Mutating a minibinder against a short-chain dehydrogenase

The target is a short-chain dehydrogenase from a Gammaproteobacteria bacterium.

Target sequence: MERILEVNLLAPFKVATSFRKQISMSDKKTLIMMSSDLGSVYQNTFGGLYSYRASKSGLNVVTKGMSNEWKDIIVVALAPGWCRTHLGGAEAEIDPVDSVEDQQKMFESLTASDSGKFLDRFGNDVPW

Starting binder sequence: QNVLVISLKNFEEDLEKAKEIADKLFEKGYKIKTPPIMSSIGFEEFVPHFLKYSDIVVIDIIDN

All structures here are predictions, and every effect on binding is computed from them rather than measured.

Q: What happens when a glutamate in each binder helix becomes leucine, in E12L/E45L?

A: Predicted binding is reduced, so the starting design remains the running best. E12 forms a salt bridge with target K14, while E45 lies against target T85 and hydrogen-bonds to H86. Leucine's side chain can make neither polar interaction, which may be why the mutant has no reliable placement.

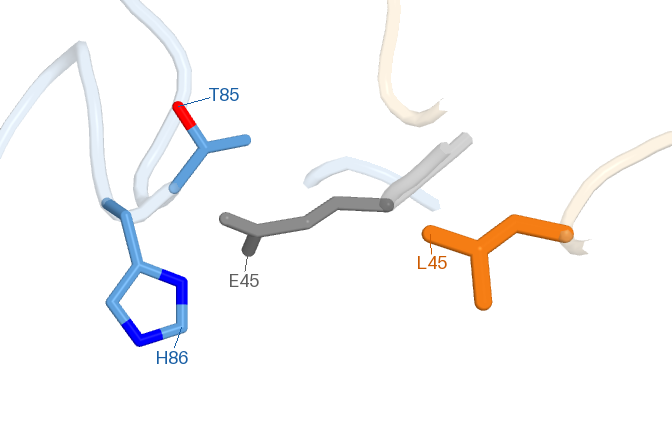
E45L overlaid on the earlier pose, with the old side chain gray, the new one orange, and target T85 and H86 blue. Only one of the repeated predictions is pictured each time, with dashes for its possible hydrogen bonds; the text goes by what most predictions agree on, which may be fewer bonds.

Q: How does I37L/F50N, in the binder's second strand and second helix, fare?

A: It is a poorer predicted binder, with an uncertain pose. I37 rests against target I32, M34 and F107, and F50 against target V100. Reshaping one hydrophobic side chain and making the other polar could each spoil that fit.

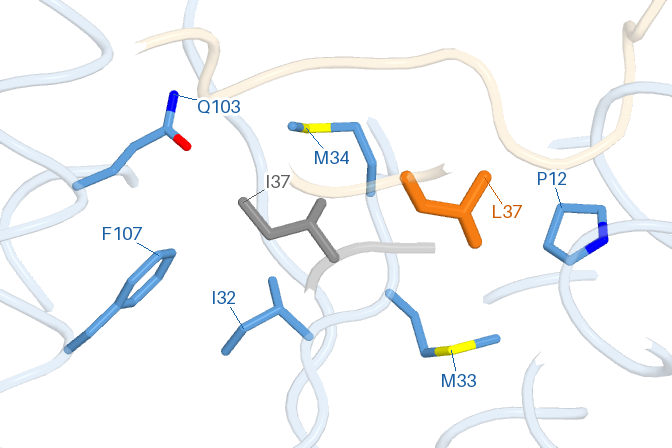
I37L overlaid on the earlier pose, near target I32, M34 and F107.

Q: What if I37L comes with a different second-helix mutation, as I37L/H49M?

A: This design is predicted to bind more weakly and cannot be placed with confidence. H49 normally sits against target P96, V97 and V100, where flexible methionine may replace a ring poorly. Suspicion also falls on the recurring I37L, though neither design isolates it.

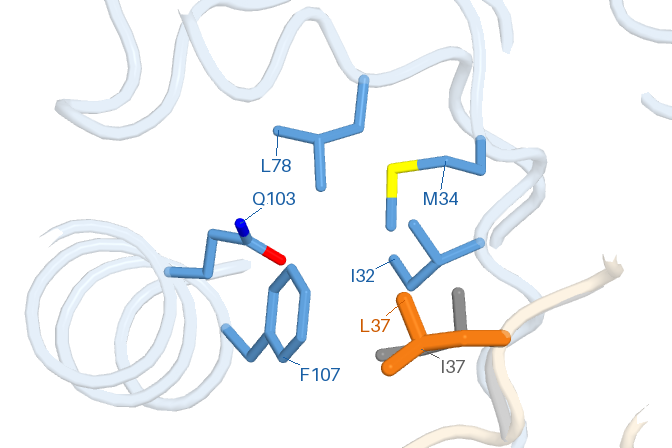
I37L with target I32, M34 and F107.

Q: What does M38L/S40R/Y53Q do in the binder's second strand and loops?

A: Predicted binding is weaker, and no dependable pose emerges. M38 fits among target P12, V15, A16, L31 and M33, S40 hydrogen-bonds to target N8 and K56, and Y53 covers target V100 and Q104. Arginine may be too large for the serine's place, and the other mutations may sacrifice packing.

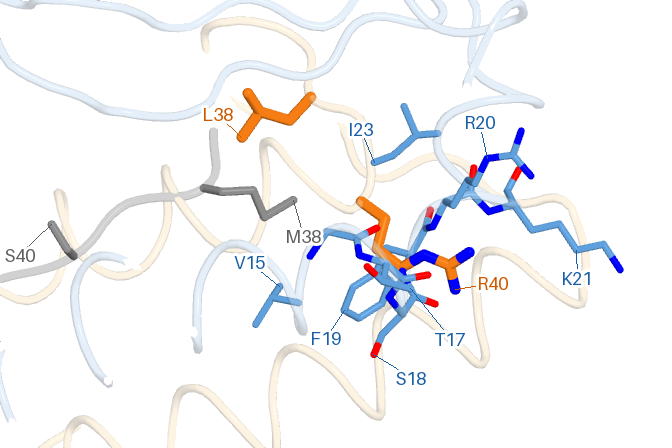
M38L/S40R overlaid on the earlier pose, near target V15, A16 and F19.

Q: How about P35F/I37V/I41L, along the second strand and the loop after it?

A: Predicted binding is improved, and all three mutations enter the running best. Where P35 touched target K28, T30, I32 and F107, F35 faces target F19, Q22, I23 and S26 and makes backbone hydrogen bonds with T30 and I32. Binder position 37 turns from target I32, M34 and F107 toward P12, V15 and L31, taking up the backbone bonds to I32 and M34 that binder M38 made. L41 only grazes target V7, which I41 packed against.

The strand appears to slip by one residue, perhaps because phenylalanine supplies the backbone NH that proline lacks. No single mutation can be credited, however.

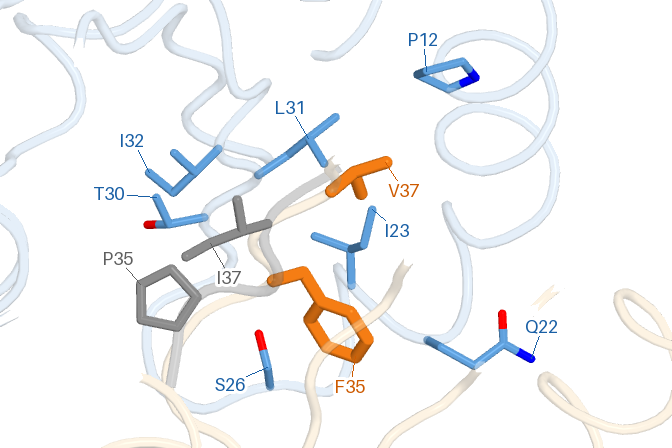
P35F/I37V with target P12, Q22, I23, T30 and I32.

Q: On this background, what comes of the helix mutations D23S/E45L/F50L?

A: Predicted binding is greatly reduced, leaving the pose in doubt. D23 hydrogen-bonds to target Q22, E45 does so to target H86, and F50 contacts target M34 and V100. Losing both carboxylates and a ring plausibly loosens both binder helices at once.

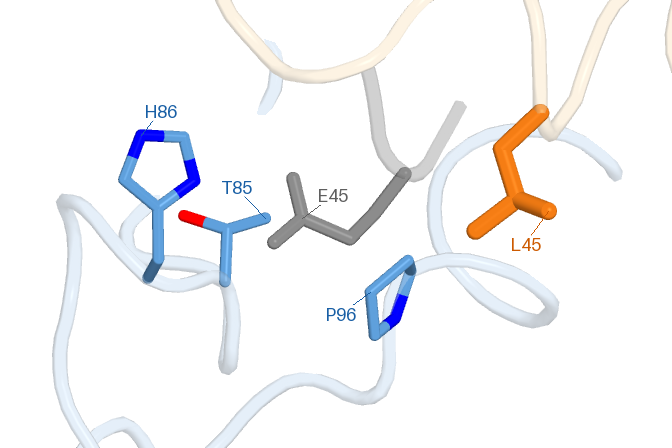
E45L overlaid on the earlier pose, beside target T85, H86 and P96.

Q: What about F11N/L41I, in the first helix and a loop?

A: The result is a much poorer predicted binder with no trustworthy pose. F11 covers target A11, K14 and V15, a largely nonpolar surface ill suited to asparagine. L41I merely restores the starting residue at a light contact, so F11N is the likelier cause.

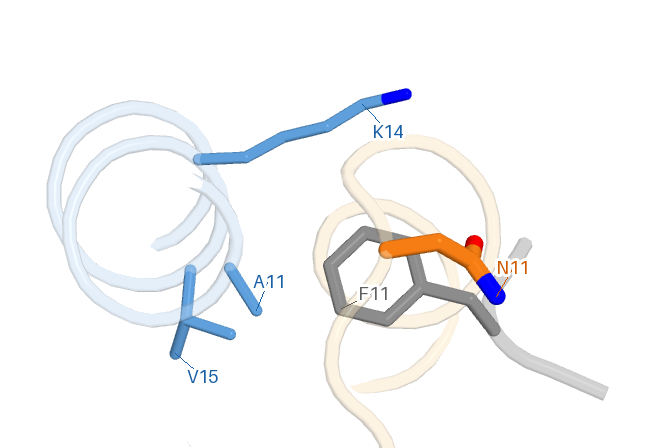
F11N overlaid on the earlier pose, beside target A11, K14 and V15.

Q: How does the binder respond to A18S/E45G, one mutation in each helix?

A: It is predicted to bind far more weakly, and its position becomes unclear. A18 meets the ring of target F19, where a hydroxyl may be unwelcome. Glycine removes the E45 side chain from target T85, H86 and P96, and may also destabilize the binder's helix.

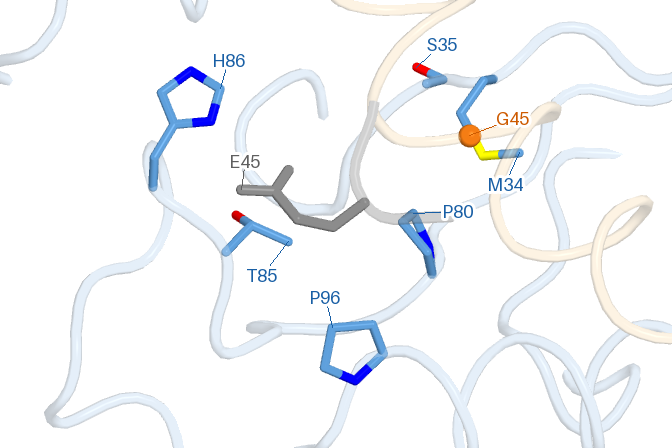
E45G overlaid on the earlier pose, near target T85, H86 and P96.

Q: What follows from L15Q/A18W, a turn apart on the first helix?

A: Predicted binding is reduced. In the running best, L15 and A18 both touch target F19, and L15 also reaches target V15 and S18. The mutant docks differently, with Q15 making no consistent contact and W18 landing on target V100. The original fit probably needs a hydrophobic residue at 15, a small one at 18, or both.

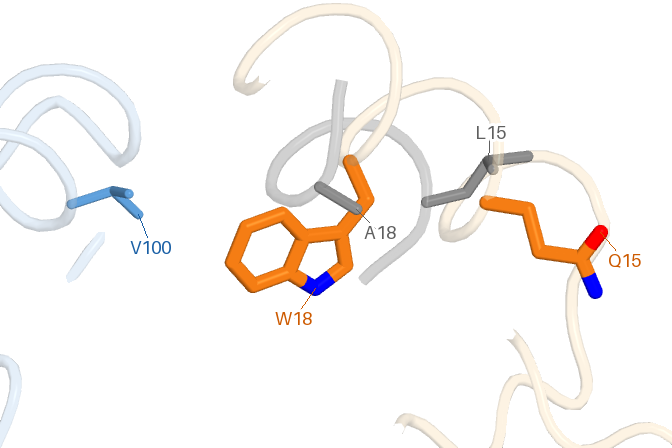
L15Q/A18W near target V100, with the old binder overlaid on the new pose.

Q: What if two charged loop residues become asparagine, in K33N/D55N?

A: Predicted binding is much stronger, and both mutations are carried forward. K33 had a salt bridge to target E108 and a backbone bond to K28. N33 instead leans on target K28 and pairs its backbone with T30. N55 brushes target E108, whereas D55 had no lasting contact.

Binder T34 and P36 also gain packing, on target I32 and F107 respectively, although F35 loses target F19. Better strand seating and less negative charge near target E108 could both contribute.

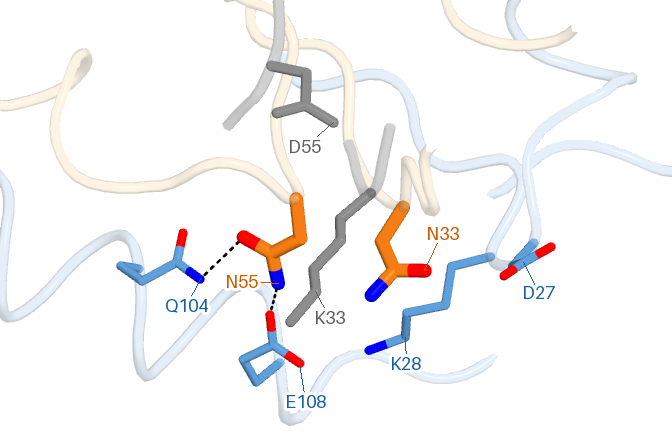
K33N/D55N with target D27, K28, Q104 and E108.

Q: What is the effect of the conservative loop mutations L8I/K52R/D63E?

A: Predicted binding is sharply reduced, with no convincing pose. L8 contacts target E6 and V7, D63 forms a salt bridge with target R3 and touches V7, and K52 hardly reaches target V97. Since charges are preserved, shape or reach at 8 or 63 may be what matters.

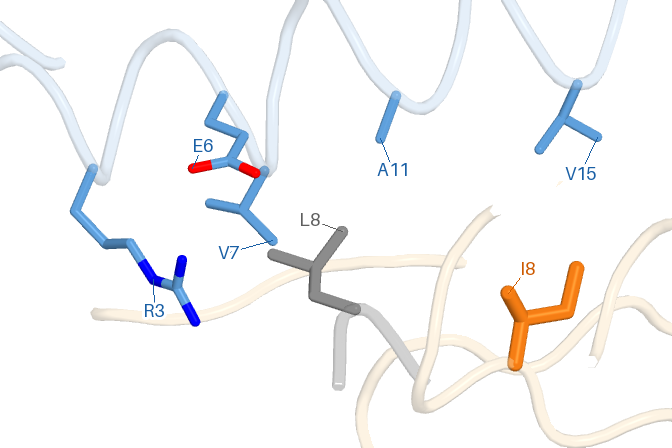
L8I overlaid on the earlier pose, near target R3, E6 and V7.

Q: Where does S39G/E45V/I61V, spread over two strands and a helix, lead?

A: It gives a far poorer predicted binder whose placement is unresolved. S39 hydrogen-bonds to target N8, E45 to target H86, and I61 nestles against target A11, P12 and V15. Each replacement is smaller, so the design probably gives up both polar bonds and packing.

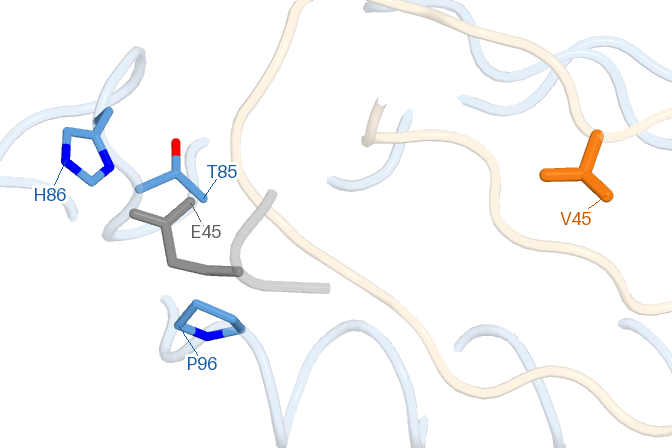
E45V overlaid on the earlier pose, beside target T85, H86 and P96.

Q: How does K28E/F43H, in the binder's first helix and a loop, turn out?

A: Predicted binding is weaker. The pose shifts, and H43 lies against target L38 and Y52, whereas F43 contacts target M34 and P80. Binder position 28 has no stable contact in either form, so the contacts do not explain its part.

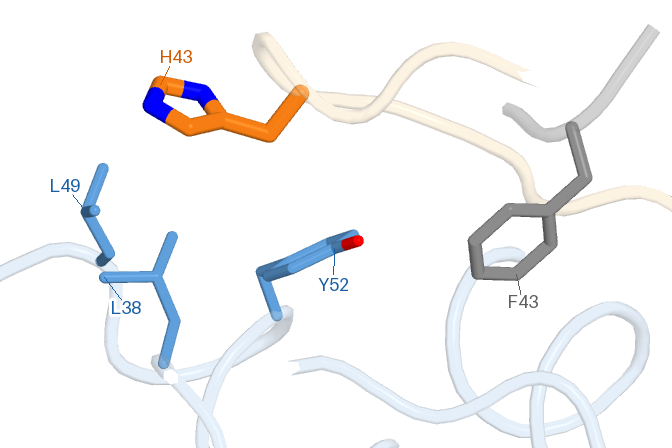
F43H near target L38 and Y52, with the old binder overlaid on the new pose.

Q: And F43H paired with a second-strand mutation, as P36I/F43H?

A: This design is predicted to bind more tightly and becomes the running best. I36 keeps the proline's contact with target F107 and adds I32. H43 leaves target M34 and P80 to hydrogen-bond with T85 and touch L87, while binder G42 gains backbone bonds to target H86 and L87.

Isoleucine suits a strand better than proline, which may help. Since F43H appears in both a gain and a loss, its accompanying mutation seems to matter.

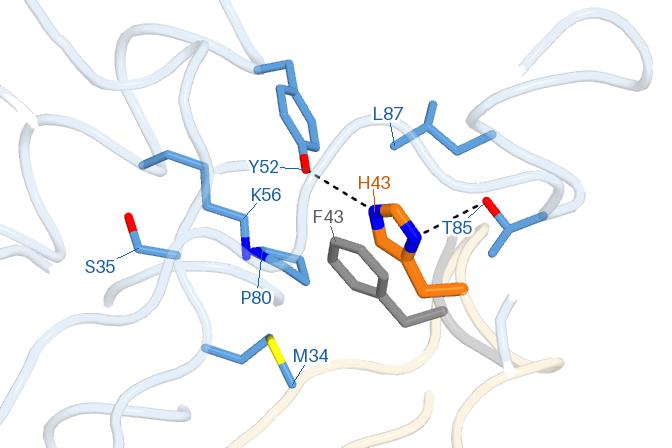
F43H with target M34, P80, T85 and L87.

Q: What happens when two binder phenylalanines are replaced, in F26L/F35R?

A: Predicted binding is much weaker, and the binder moves. On the first helix, F26 spans target Q22, M25 and S26, but L26 retains only target M25. On the strand, R35 abandons target F19, Q22 and I23 for Q104 and F107. A charged side chain probably fits the phenylalanine's largely nonpolar site badly.

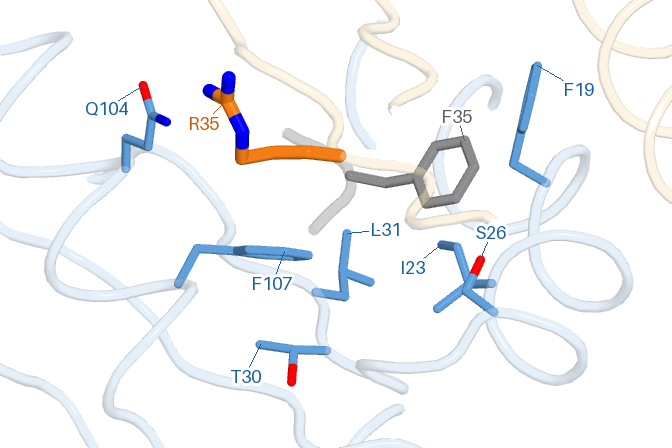
F35R with target F19, I23, Q104 and F107.

Q: What does E45K/H49Y do on the second helix?

A: It makes a much poorer predicted binder. K45 touches target W82 in place of T85, H86 and P96, and the hydrogen bond to the H86 backbone disappears. Y49 keeps target P96 and V97 but loses V100. The charge reversal is a plausible cause, in line with the other E45 replacements.

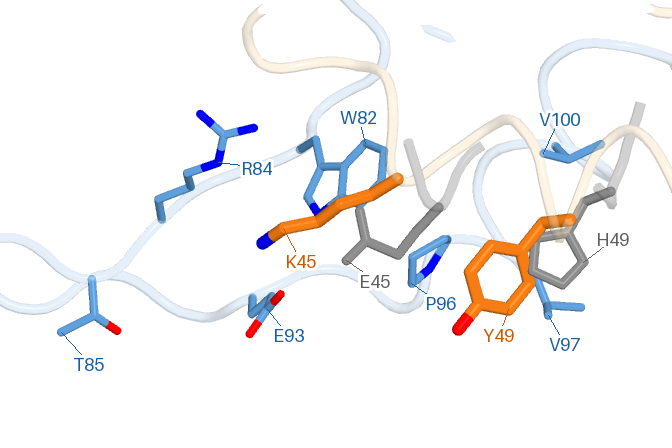
E45K/H49Y with target W82, T85, P96, V97 and V100.

Q: How do the loop mutations S54K/N64D compare?

A: Predicted binding is essentially unchanged, and the running best stays. Neither position engages the target consistently, before or after, which probably explains the tolerance. Binder D63 loses its contact with target V7 at no evident cost.

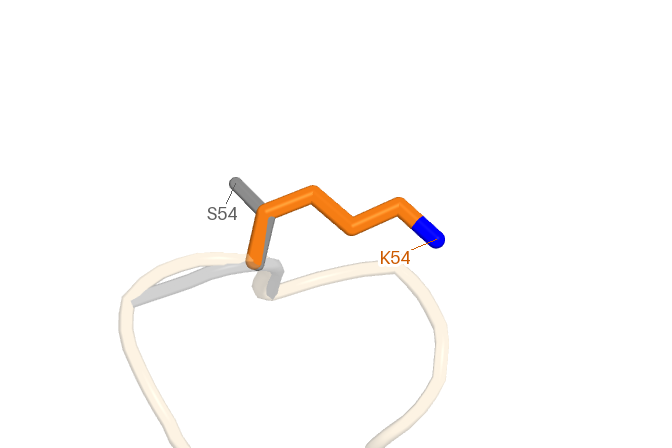
S54K, with no target residue close enough to be drawn.

Q: What results from F11A/D23G/N55I, in the first helix and a loop?

A: The design is predicted to bind far more weakly. In the running best, F11 covers target A11, K14 and V15, while D23 and N55 hydrogen-bond to target Q22 and E108 respectively. None of the replacements holds a contact, and the pose shifts. Any of these losses could contribute.

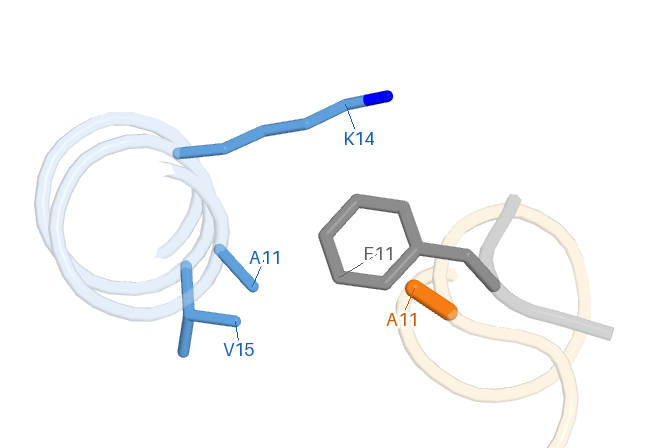
F11A with target A11, K14 and V15.

Q: What about E20K/E44D, which changes a glutamate in each helix?

A: Predicted binding is about the same, so neither mutation is kept. Binder position 20 stays clear of the target, and 44 only skims target H86 either way. Binder G42 loses its backbone bonds to target T85, H86 and L87, perhaps offset by new packing of H43 and F46 on target M34.

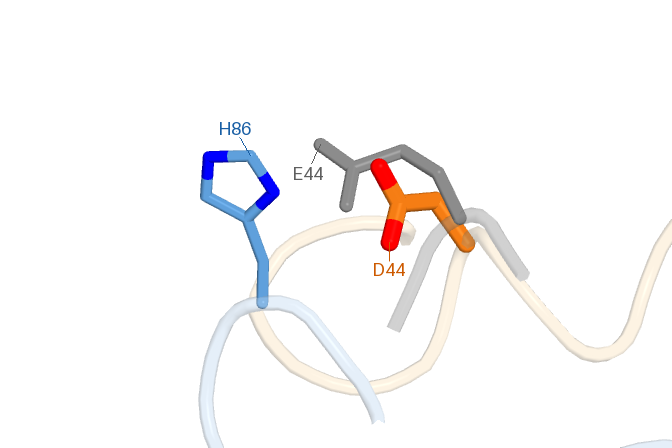
E44D beside target H86.

The best design overall carries K33N/P35F/P36I/I37V/I41L/F43H/D55N. It is a far better predicted binder than the start, with a confidently modelled interface.

Final sequence: QNVLVISLKNFEEDLEKAKEIADKLFEKGYKINTFIVMSSLGHEEFVPHFLKYSNIVVIDIIDN

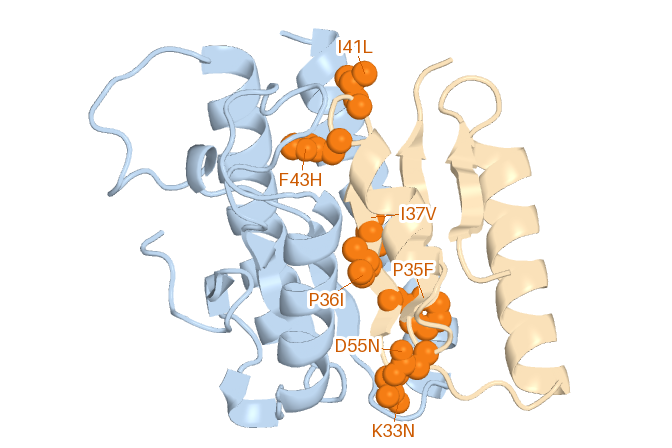
The final complex, with the target pale blue, the binder pale orange, and side chains that differ from the start as orange spheres.

The predictions favor a binder strand that pairs with the target backbone at T30, I32 and M34. That strand does best with hydrophobic residues in place of its prolines: an aromatic at 35 for target F19 and I23, isoleucine at 36 for target I32 and F107, and valine at 37 for target P12 and V15. Neutral asparagines at binder 33 and 55 are favored as a pair near target E108.

On the binder's first helix, the favored pattern is large hydrophobic residues at 11, 15 and 26 with a small alanine at 18, following the target from A11 to S26. On the second, E45 bonds to the backbone of target H86, while rings at 46, 49 and 50 gather around target V100. Every design replacing E45 has weaker predicted binding, though none changes it alone. Binder D23, S39 and D63 supply polar partners for target Q22, N8 and R3, and binder L8 and I61 add nonpolar packing.

Because the mutations come in groups, these preferences are inferences. The predictions tolerate changes at binder 20, 44, 54 and 64, which make little or no contact. They argue against putting polar or charged groups on the hydrophobic contacts, adding bulk at 18, removing the glutamate at 45, or assuming that a conservative swap at the interface is harmless.